# Side chain replacements in a minibinder for a bacterial nucleotidyltransferase domain

The target is a bacterial polymerase beta nucleotidyltransferase domain-containing protein. The site spans a partly hydrophobic helix, a lysine-bearing loop, a strand and an acidic loop.

Target sequence: MDKILEEDLKNLKELLEKYKKEKKVLLAYLFGSCAERKTHKRSDIDIAIYLTGSEKEKLQILENLLMCSKKKLDILRLDDEDESPFIIQKALKGIPLIEPDEEILYKLWDRVLHETEHIRLKRNIYLDLNE

The starting minibinder, 94 residues long: PSPEEVAAKIDAVVREIAAEFGLTPKAFRRLRRRMAIAALQYVVSAARGPYSPVEDLEDLLDNAGINAKSRKAQRFIARLEELFEEYFVADMNQ

Every structure and binding change here is computed, not observed in an experiment. Each trial alters the working design, the best binder so far, and is judged against it.

## Histidine at 44, asparagine at 48

What happens to binding if we put histidine in place of Val44 and asparagine in place of Arg48? It is predicted to get much weaker.

Both sit on the binder's second helix. Val44 rests against the target's Leu66 and Met67, while Arg48 hydrogen-bonds to the target backbone at Met67 and Ser69. The variant cannot be placed reliably, and we cannot divide the blame between the replacements.

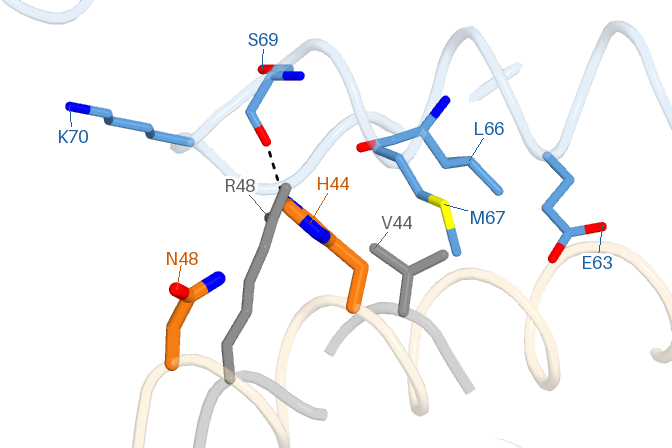
Histidine in place of Val44 and asparagine in place of Arg48 near target Leu66, Met67 and Ser69, with old side chains gray, new ones orange and target residues blue. Throughout, dashed lines are the polar contacts of just the one model drawn; only those that persist from model to model count as bonds in the text.

## Asparagine at 26

Briefly, what does asparagine in place of Lys26 do to binding? It impairs predicted binding.

This second-helix lysine lies against the target's Asp82, which asparagine only grazes. A shorter, neutral side chain probably suits the acidic loop less well.

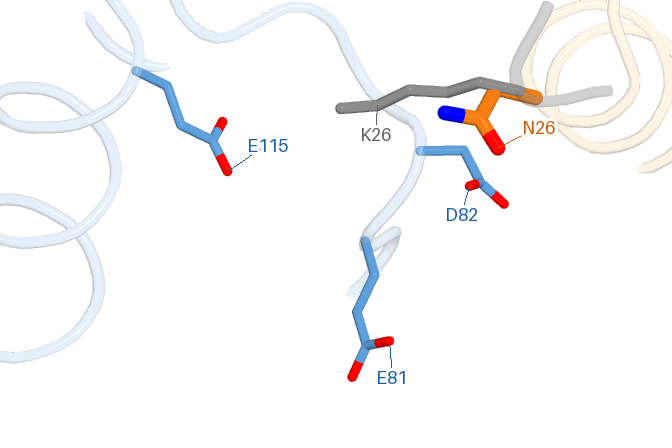
Asparagine in place of Lys26, near target Glu81, Asp82 and Glu115.

## Leucine at 55

True or false: leucine in place of Glu55 makes a weaker binder? True, the prediction is far weaker.

Glu55, on the binder's third helix, merely brushes the target's Arg42, and the variant has no dependable bound arrangement. So faint a contact does not explain so large a loss.

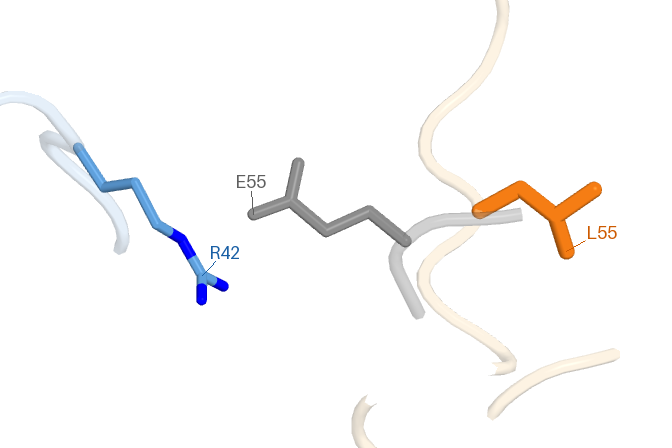
Leucine in place of Glu55, overlaid on the working design's pose near target Arg42.

## Methionine at 44

How does binding respond to methionine in place of Val44? Modelled binding falls sharply.

Valine's fit against the target's Leu66 and Met67 gives way to an uncertain complex. Methionine is also hydrophobic, so that property alone seems insufficient here.

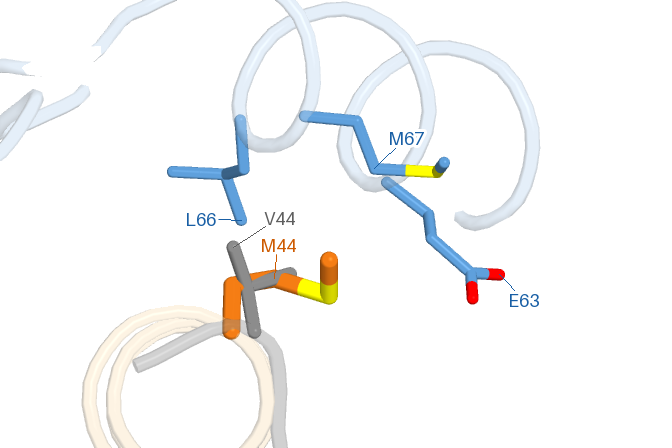
Methionine in place of Val44, near target Glu63, Leu66 and Met67.

## Histidine at 48

In short, what comes of histidine in place of Arg48? Predicted binding is badly impaired.

The variant's position on the target is unclear. Arginine's long side chain donates hydrogen bonds to the target backbone at Met67 and Ser69, and histidine may lack the reach to do so.

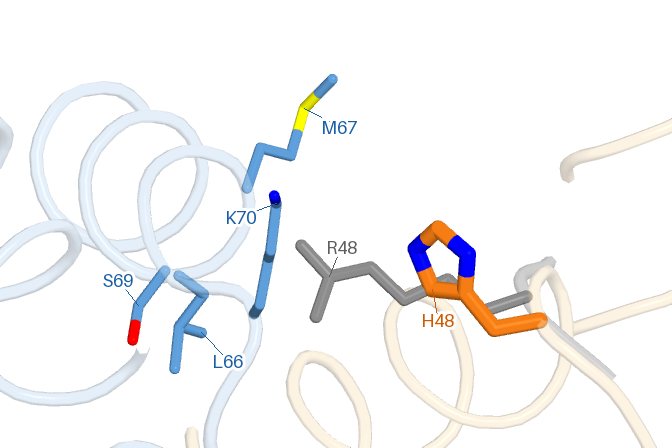
Histidine in place of Arg48, near target Met67, Ser69 and Lys70.

## Tyrosine at 30

Is it true that tyrosine in place of Arg30 weakens the binder? Yes, computed binding is much weaker.

From the second helix, arginine lies against the target's Asp82 and Glu83 and hydrogen-bonds to the former's backbone. Tyrosine keeps only the glutamate contact, so losing hold of the aspartate is a plausible cause.

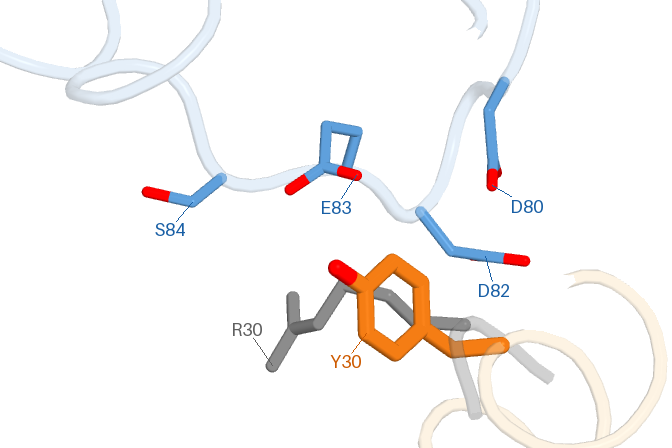
Tyrosine in place of Arg30, near target Asp82 and Glu83.

## Arginine at 26

What happens if we go with arginine in place of Lys26? Binding is predicted to improve, and this becomes the working design.

Arginine keeps lysine's contact with the target's Asp82, adding hydrogen bonds to the target backbone at Asp82 and Glu83 and a salt bridge to target Glu115. The charge is unchanged, so the gain probably comes from the broad guanidinium group, which can engage several partners. That apparently outweighs approaching the target's positive Arg111 and losing the contact between binder Leu40 and target Glu63.

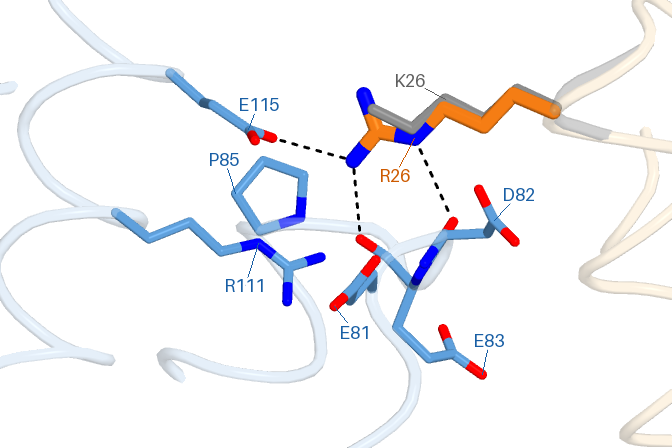
Arginine in place of Lys26, near target Asp82, Glu83, Arg111 and Glu115.

## Lysine at 41, arginine at 91

Briefly, how do lysine in place of Gln41 and arginine in place of Asp91 affect binding? They improve the prediction, and both are carried forward.

Glutamine, on the second helix, simply leans on the target's Lys72. Lysine stays there despite the like charge, touches target Leu66 and forms salt bridges with target Asp44 and Asp74. On the fourth helix, arginine turns a like-charge encounter with the target's Glu63 into a salt bridge. Better charge matching is the likely reason, though neither replacement can be credited alone.

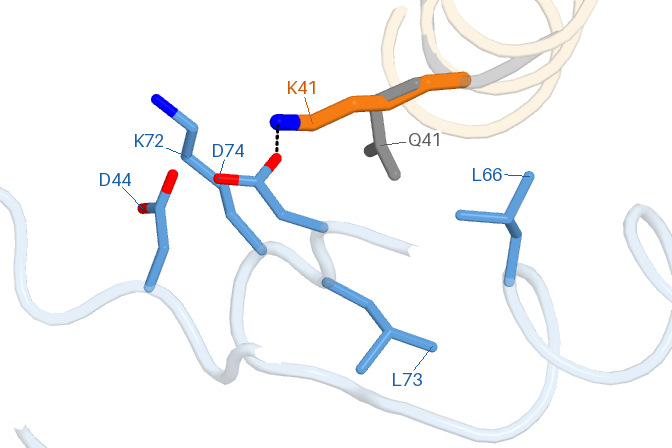
Lysine in place of Gln41, near target Asp44, Leu66, Lys72 and Asp74.

## Threonine at 41, tryptophan at 44

True or false: threonine in place of Lys41, with tryptophan in place of Val44, weakens binding? False, predicted binding barely shifts, and the working design stands.

Threonine touches the target's Leu66 and Lys72 but forfeits lysine's salt bridges. Tryptophan preserves valine's contacts and adds packing and a hydrogen bond with target Glu63, while the binder's Arg48 and Tyr51 gain hydrogen bonds. Gains may be offsetting losses.

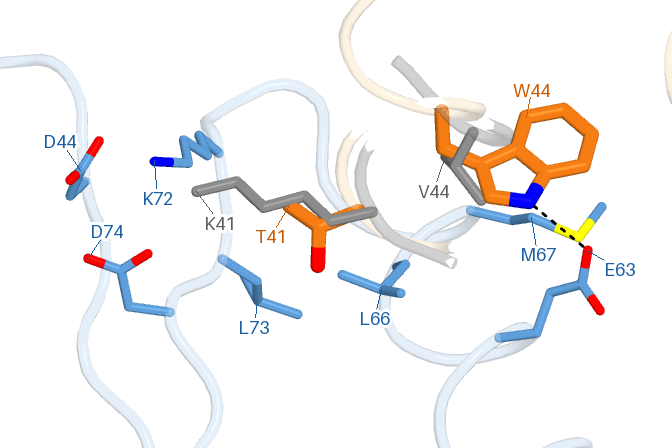
Threonine in place of Lys41 and tryptophan in place of Val44, near target Glu63, Leu66, Met67 and Lys72.

## Phenylalanine at 56, leucine at 91

Where does binding go with phenylalanine in place of Asp56 and leucine in place of Arg91? It is predicted to drop steeply.

The third-helix aspartate sits near the target's similarly charged Asp44 and Asp74, while phenylalanine just skims the latter. Leucine gives up the salt bridge to target Glu63 and finds no lasting partner. That loss may outweigh any relief from repulsion, but either replacement could be responsible.

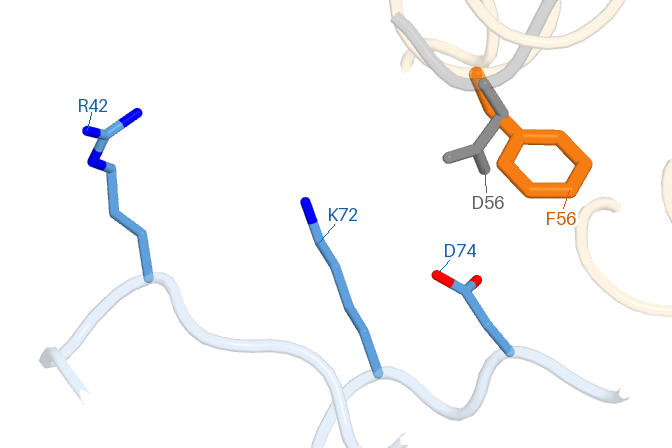
Phenylalanine in place of Asp56, near target Arg42, Lys72 and Asp74.

## Asparagine at 29, arginine at 45

In brief, what follows from asparagine in place of Arg29 and arginine in place of Ser45? Modelled binding improves, and both second-helix replacements join the working design.

Asparagine still touches the target's Asp82, without arginine's salt bridge, and the binder's Arg26 loses its hydrogen bond there. Serine has no lasting target contact, whereas the new arginine hydrogen-bonds to the target backbone at Lys70 and Lys71 and lies along target Lys72. Backbone oxygens can accept such bonds even in a positive loop. These contacts plausibly drive the gain, although the pair is only tested together.

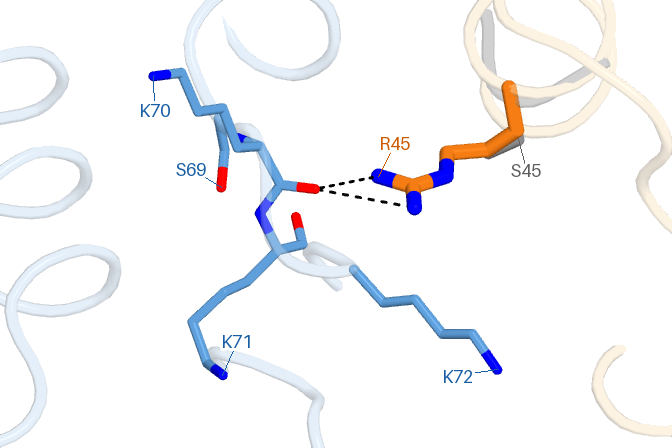
Arginine in place of Ser45, near target Lys70, Lys71 and Lys72.

## Tyrosine at 44, isoleucine at 48

Is it true that tyrosine in place of Val44 and isoleucine in place of Arg48 make a weaker binder? Yes, by a large predicted margin.

Tyrosine hydrogen-bonds to the target's Glu63 and touches its Met67 but leaves its Leu66. Isoleucine's side chain cannot supply arginine's hydrogen bonds and scarcely reaches target Lys70. The binder's Leu40 also parts from target Leu59 and Glu63, so several losses may contribute.

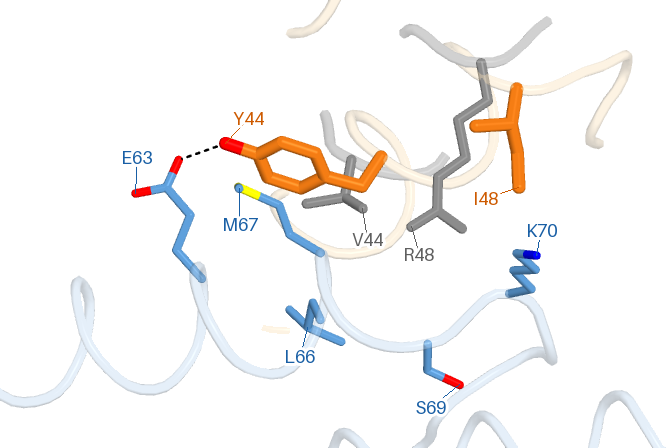
Tyrosine in place of Val44 and isoleucine in place of Arg48, near target Glu63, Leu66, Met67 and Lys70.

## Phenylalanine at 44

What happens with phenylalanine in place of Val44? Computed binding gets far weaker.

The ring meets the target's Glu63 and Met67 but loses valine's contact with target Leu66. The binder's Lys41 also leaves that leucine, and binder Leu40 leaves target Leu59. The ring seems to unsettle neighbouring packing. Size alone is an incomplete explanation, since tryptophan is tolerated in an earlier pairing.

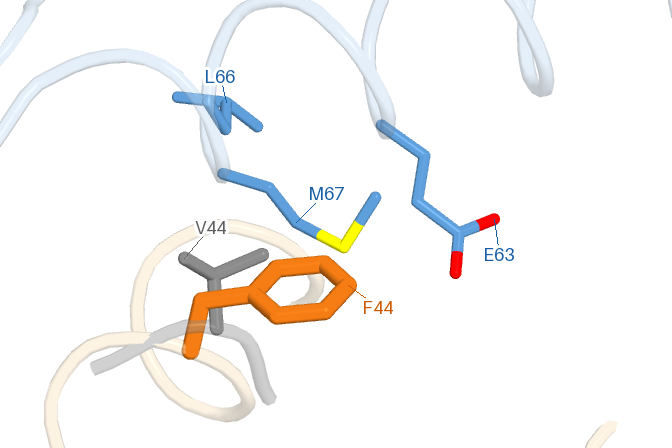
Phenylalanine in place of Val44, near target Glu63, Leu66 and Met67.

## Asparagine at 26, phenylalanine at 44

Briefly, what do asparagine in place of Arg26 and phenylalanine in place of Val44 do? They severely impair predicted binding.

The pair removes both the arginine that bridges to target Glu115 and the valine that fits against target Leu66 and Met67. No trustworthy complex emerges, so we cannot read the new contacts.

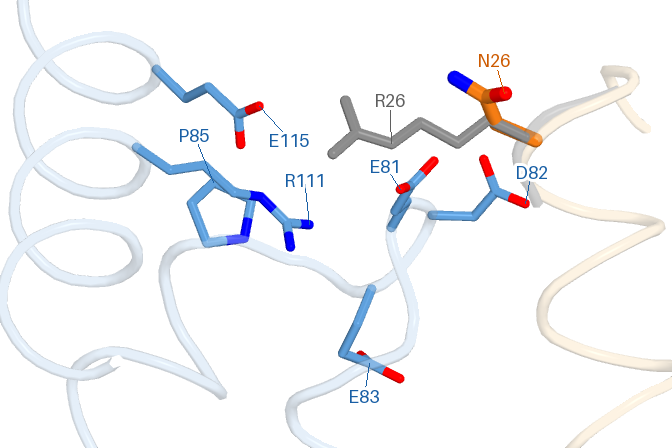
Asparagine in place of Arg26, near target Asp82, Glu83 and Glu115.

## Asparagine at 30, alanine at 40

True or false: asparagine in place of Arg30, with alanine in place of Leu40, weakens the binder? False, expected binding is about the same, and neither is kept.

Asparagine stays against the target's Asp82 and Glu83, exchanging arginine's backbone hydrogen bond for bonds to target Asp80 and Glu83. Alanine loses leucine's packing against target Leu59 and Glu63, leaving only glancing contacts. Position 30 can apparently manage without a charge, at least in this pairing, where it still engages the loop.

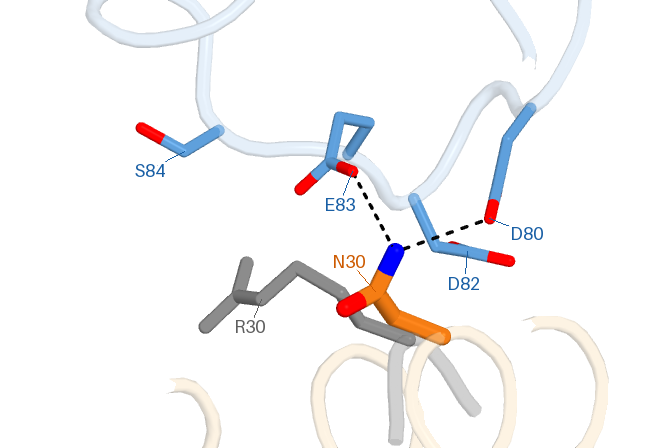
Asparagine in place of Arg30, near target Asp80, Asp82 and Glu83.

## Phenylalanine at 48

How does binding change with phenylalanine in place of Arg48? It is predicted to weaken.

The hydrogen bonds to the target backbone at Met67 and Ser69 disappear, and the ring finds no stable contact. This position seems to need a long hydrogen-bond donor.

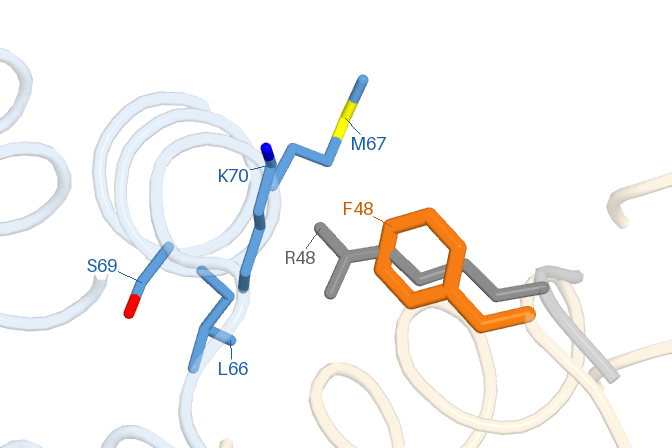
Phenylalanine in place of Arg48, near target Met67, Ser69 and Lys70.

## Glutamate at 34

In short, what does glutamate in place of Arg34 mean for binding? A large predicted loss.

This second-helix arginine forms a salt bridge with the target's Glu83. Glutamate puts a negative charge there, probably turning attraction into repulsion. The binder's Arg30 picks up a bridge to the same target residue, evidently without making up the difference.

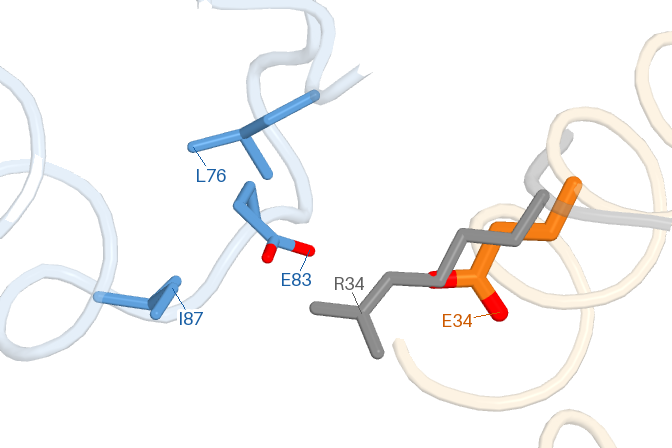
Glutamate in place of Arg34, near target Leu76, Glu83 and Ile87.

## Glutamate at 26, leucine at 41

Is it true that glutamate in place of Arg26 and leucine in place of Lys41 weaken binding? Yes, modelled binding is weaker.

Glutamate touches the target's Asp82 but loses arginine's bonds to target Glu83 and Glu115. Leucine rests against target Leu66 and Lys72 without lysine's bridge to target Asp74. Packing persists at both positions, suggesting that the polar interactions matter, in shares we cannot separate.

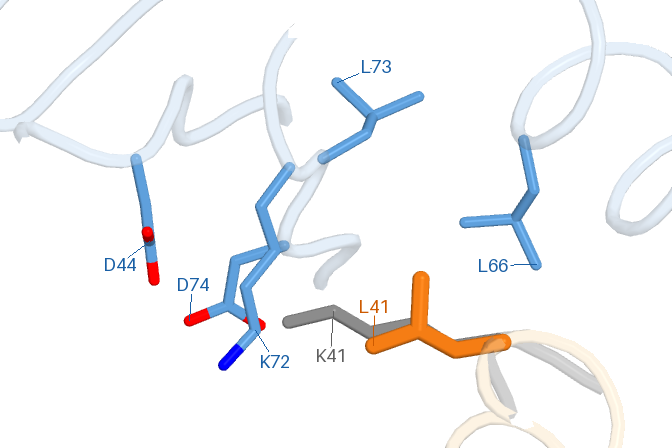
Leucine in place of Lys41, near target Leu66, Lys72 and Asp74.

## Tyrosine at 34, tryptophan at 55

What happens if we go with tyrosine in place of Arg34 and tryptophan in place of Glu55? Predicted binding gets much weaker.

Tyrosine trades the salt bridge with target Glu83 for a hydrogen bond, touches target Leu76 and bonds to the backbone of target Arg77. Tryptophan settles against target His40, whereas glutamate only brushes target Lys72. The lost bridge may matter, as may binder Arg30 leaving target Asp82, but the contacts do not clearly explain the size of the drop.

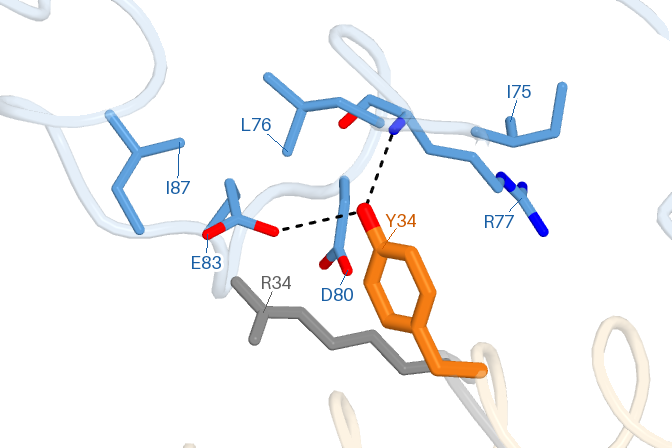
Tyrosine in place of Arg34, near target Leu76, Arg77 and Glu83.

## The resulting design

The best design overall carries arginine in place of Lys26, asparagine in place of Arg29, lysine in place of Gln41, arginine in place of Ser45 and arginine in place of Asp91. It is predicted to bind far better than the start, with a confidently modelled interface.

Its sequence: PSPEEVAAKIDAVVREIAAEFGLTPRAFNRLRRRMAIAALKYVVRAARGPYSPVEDLEDLLDNAGINAKSRKAQRFIARLEELFEEYFVARMNQ

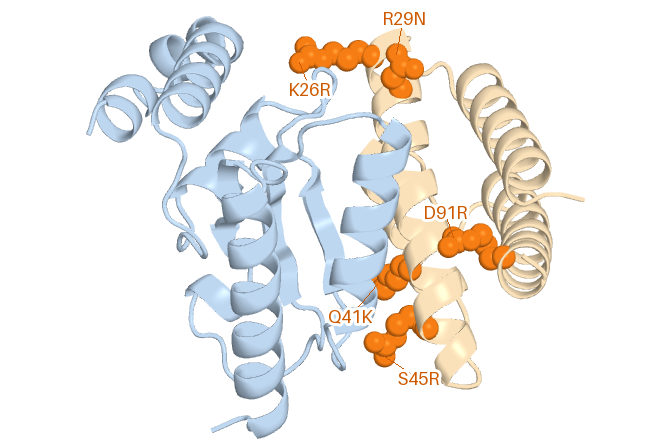
The whole final complex, with the target pale blue, the binder pale orange and side chains that differ from the start as orange spheres.

## What this target wants from a binder

The predictions favor a helix with positive side chains flanking a small hydrophobic patch. Facing the acidic loop, they favor arginine at binder positions 26 and 34, with the untested Arg33 adding salt bridges. Position 30 appears to need a side chain that stays against the target's Asp82, as arginine and asparagine do.

In the middle, the binder's Ile37, Leu40 and Val44 cover the target's Leu59, Leu62, Leu66 and Met67. Valine is the safest choice at 44. Tryptophan there and alanine at 40 each only break even within a pair.

Beyond that patch, the predictions favor the binder's Arg48 for reaching backbone oxygens. With support only from paired replacements, they also favor binder Arg45 in a similar role, Lys41 opposite target Asp74, and Arg91 opposite target Glu63.

They argue against acidic side chains at binder positions 26 and 34, asparagine at 26, tyrosine at 30, methionine or phenylalanine at 44, and giving up Arg48. They also favor leaving the binder's Glu55 alone, although its contacts do not reveal why.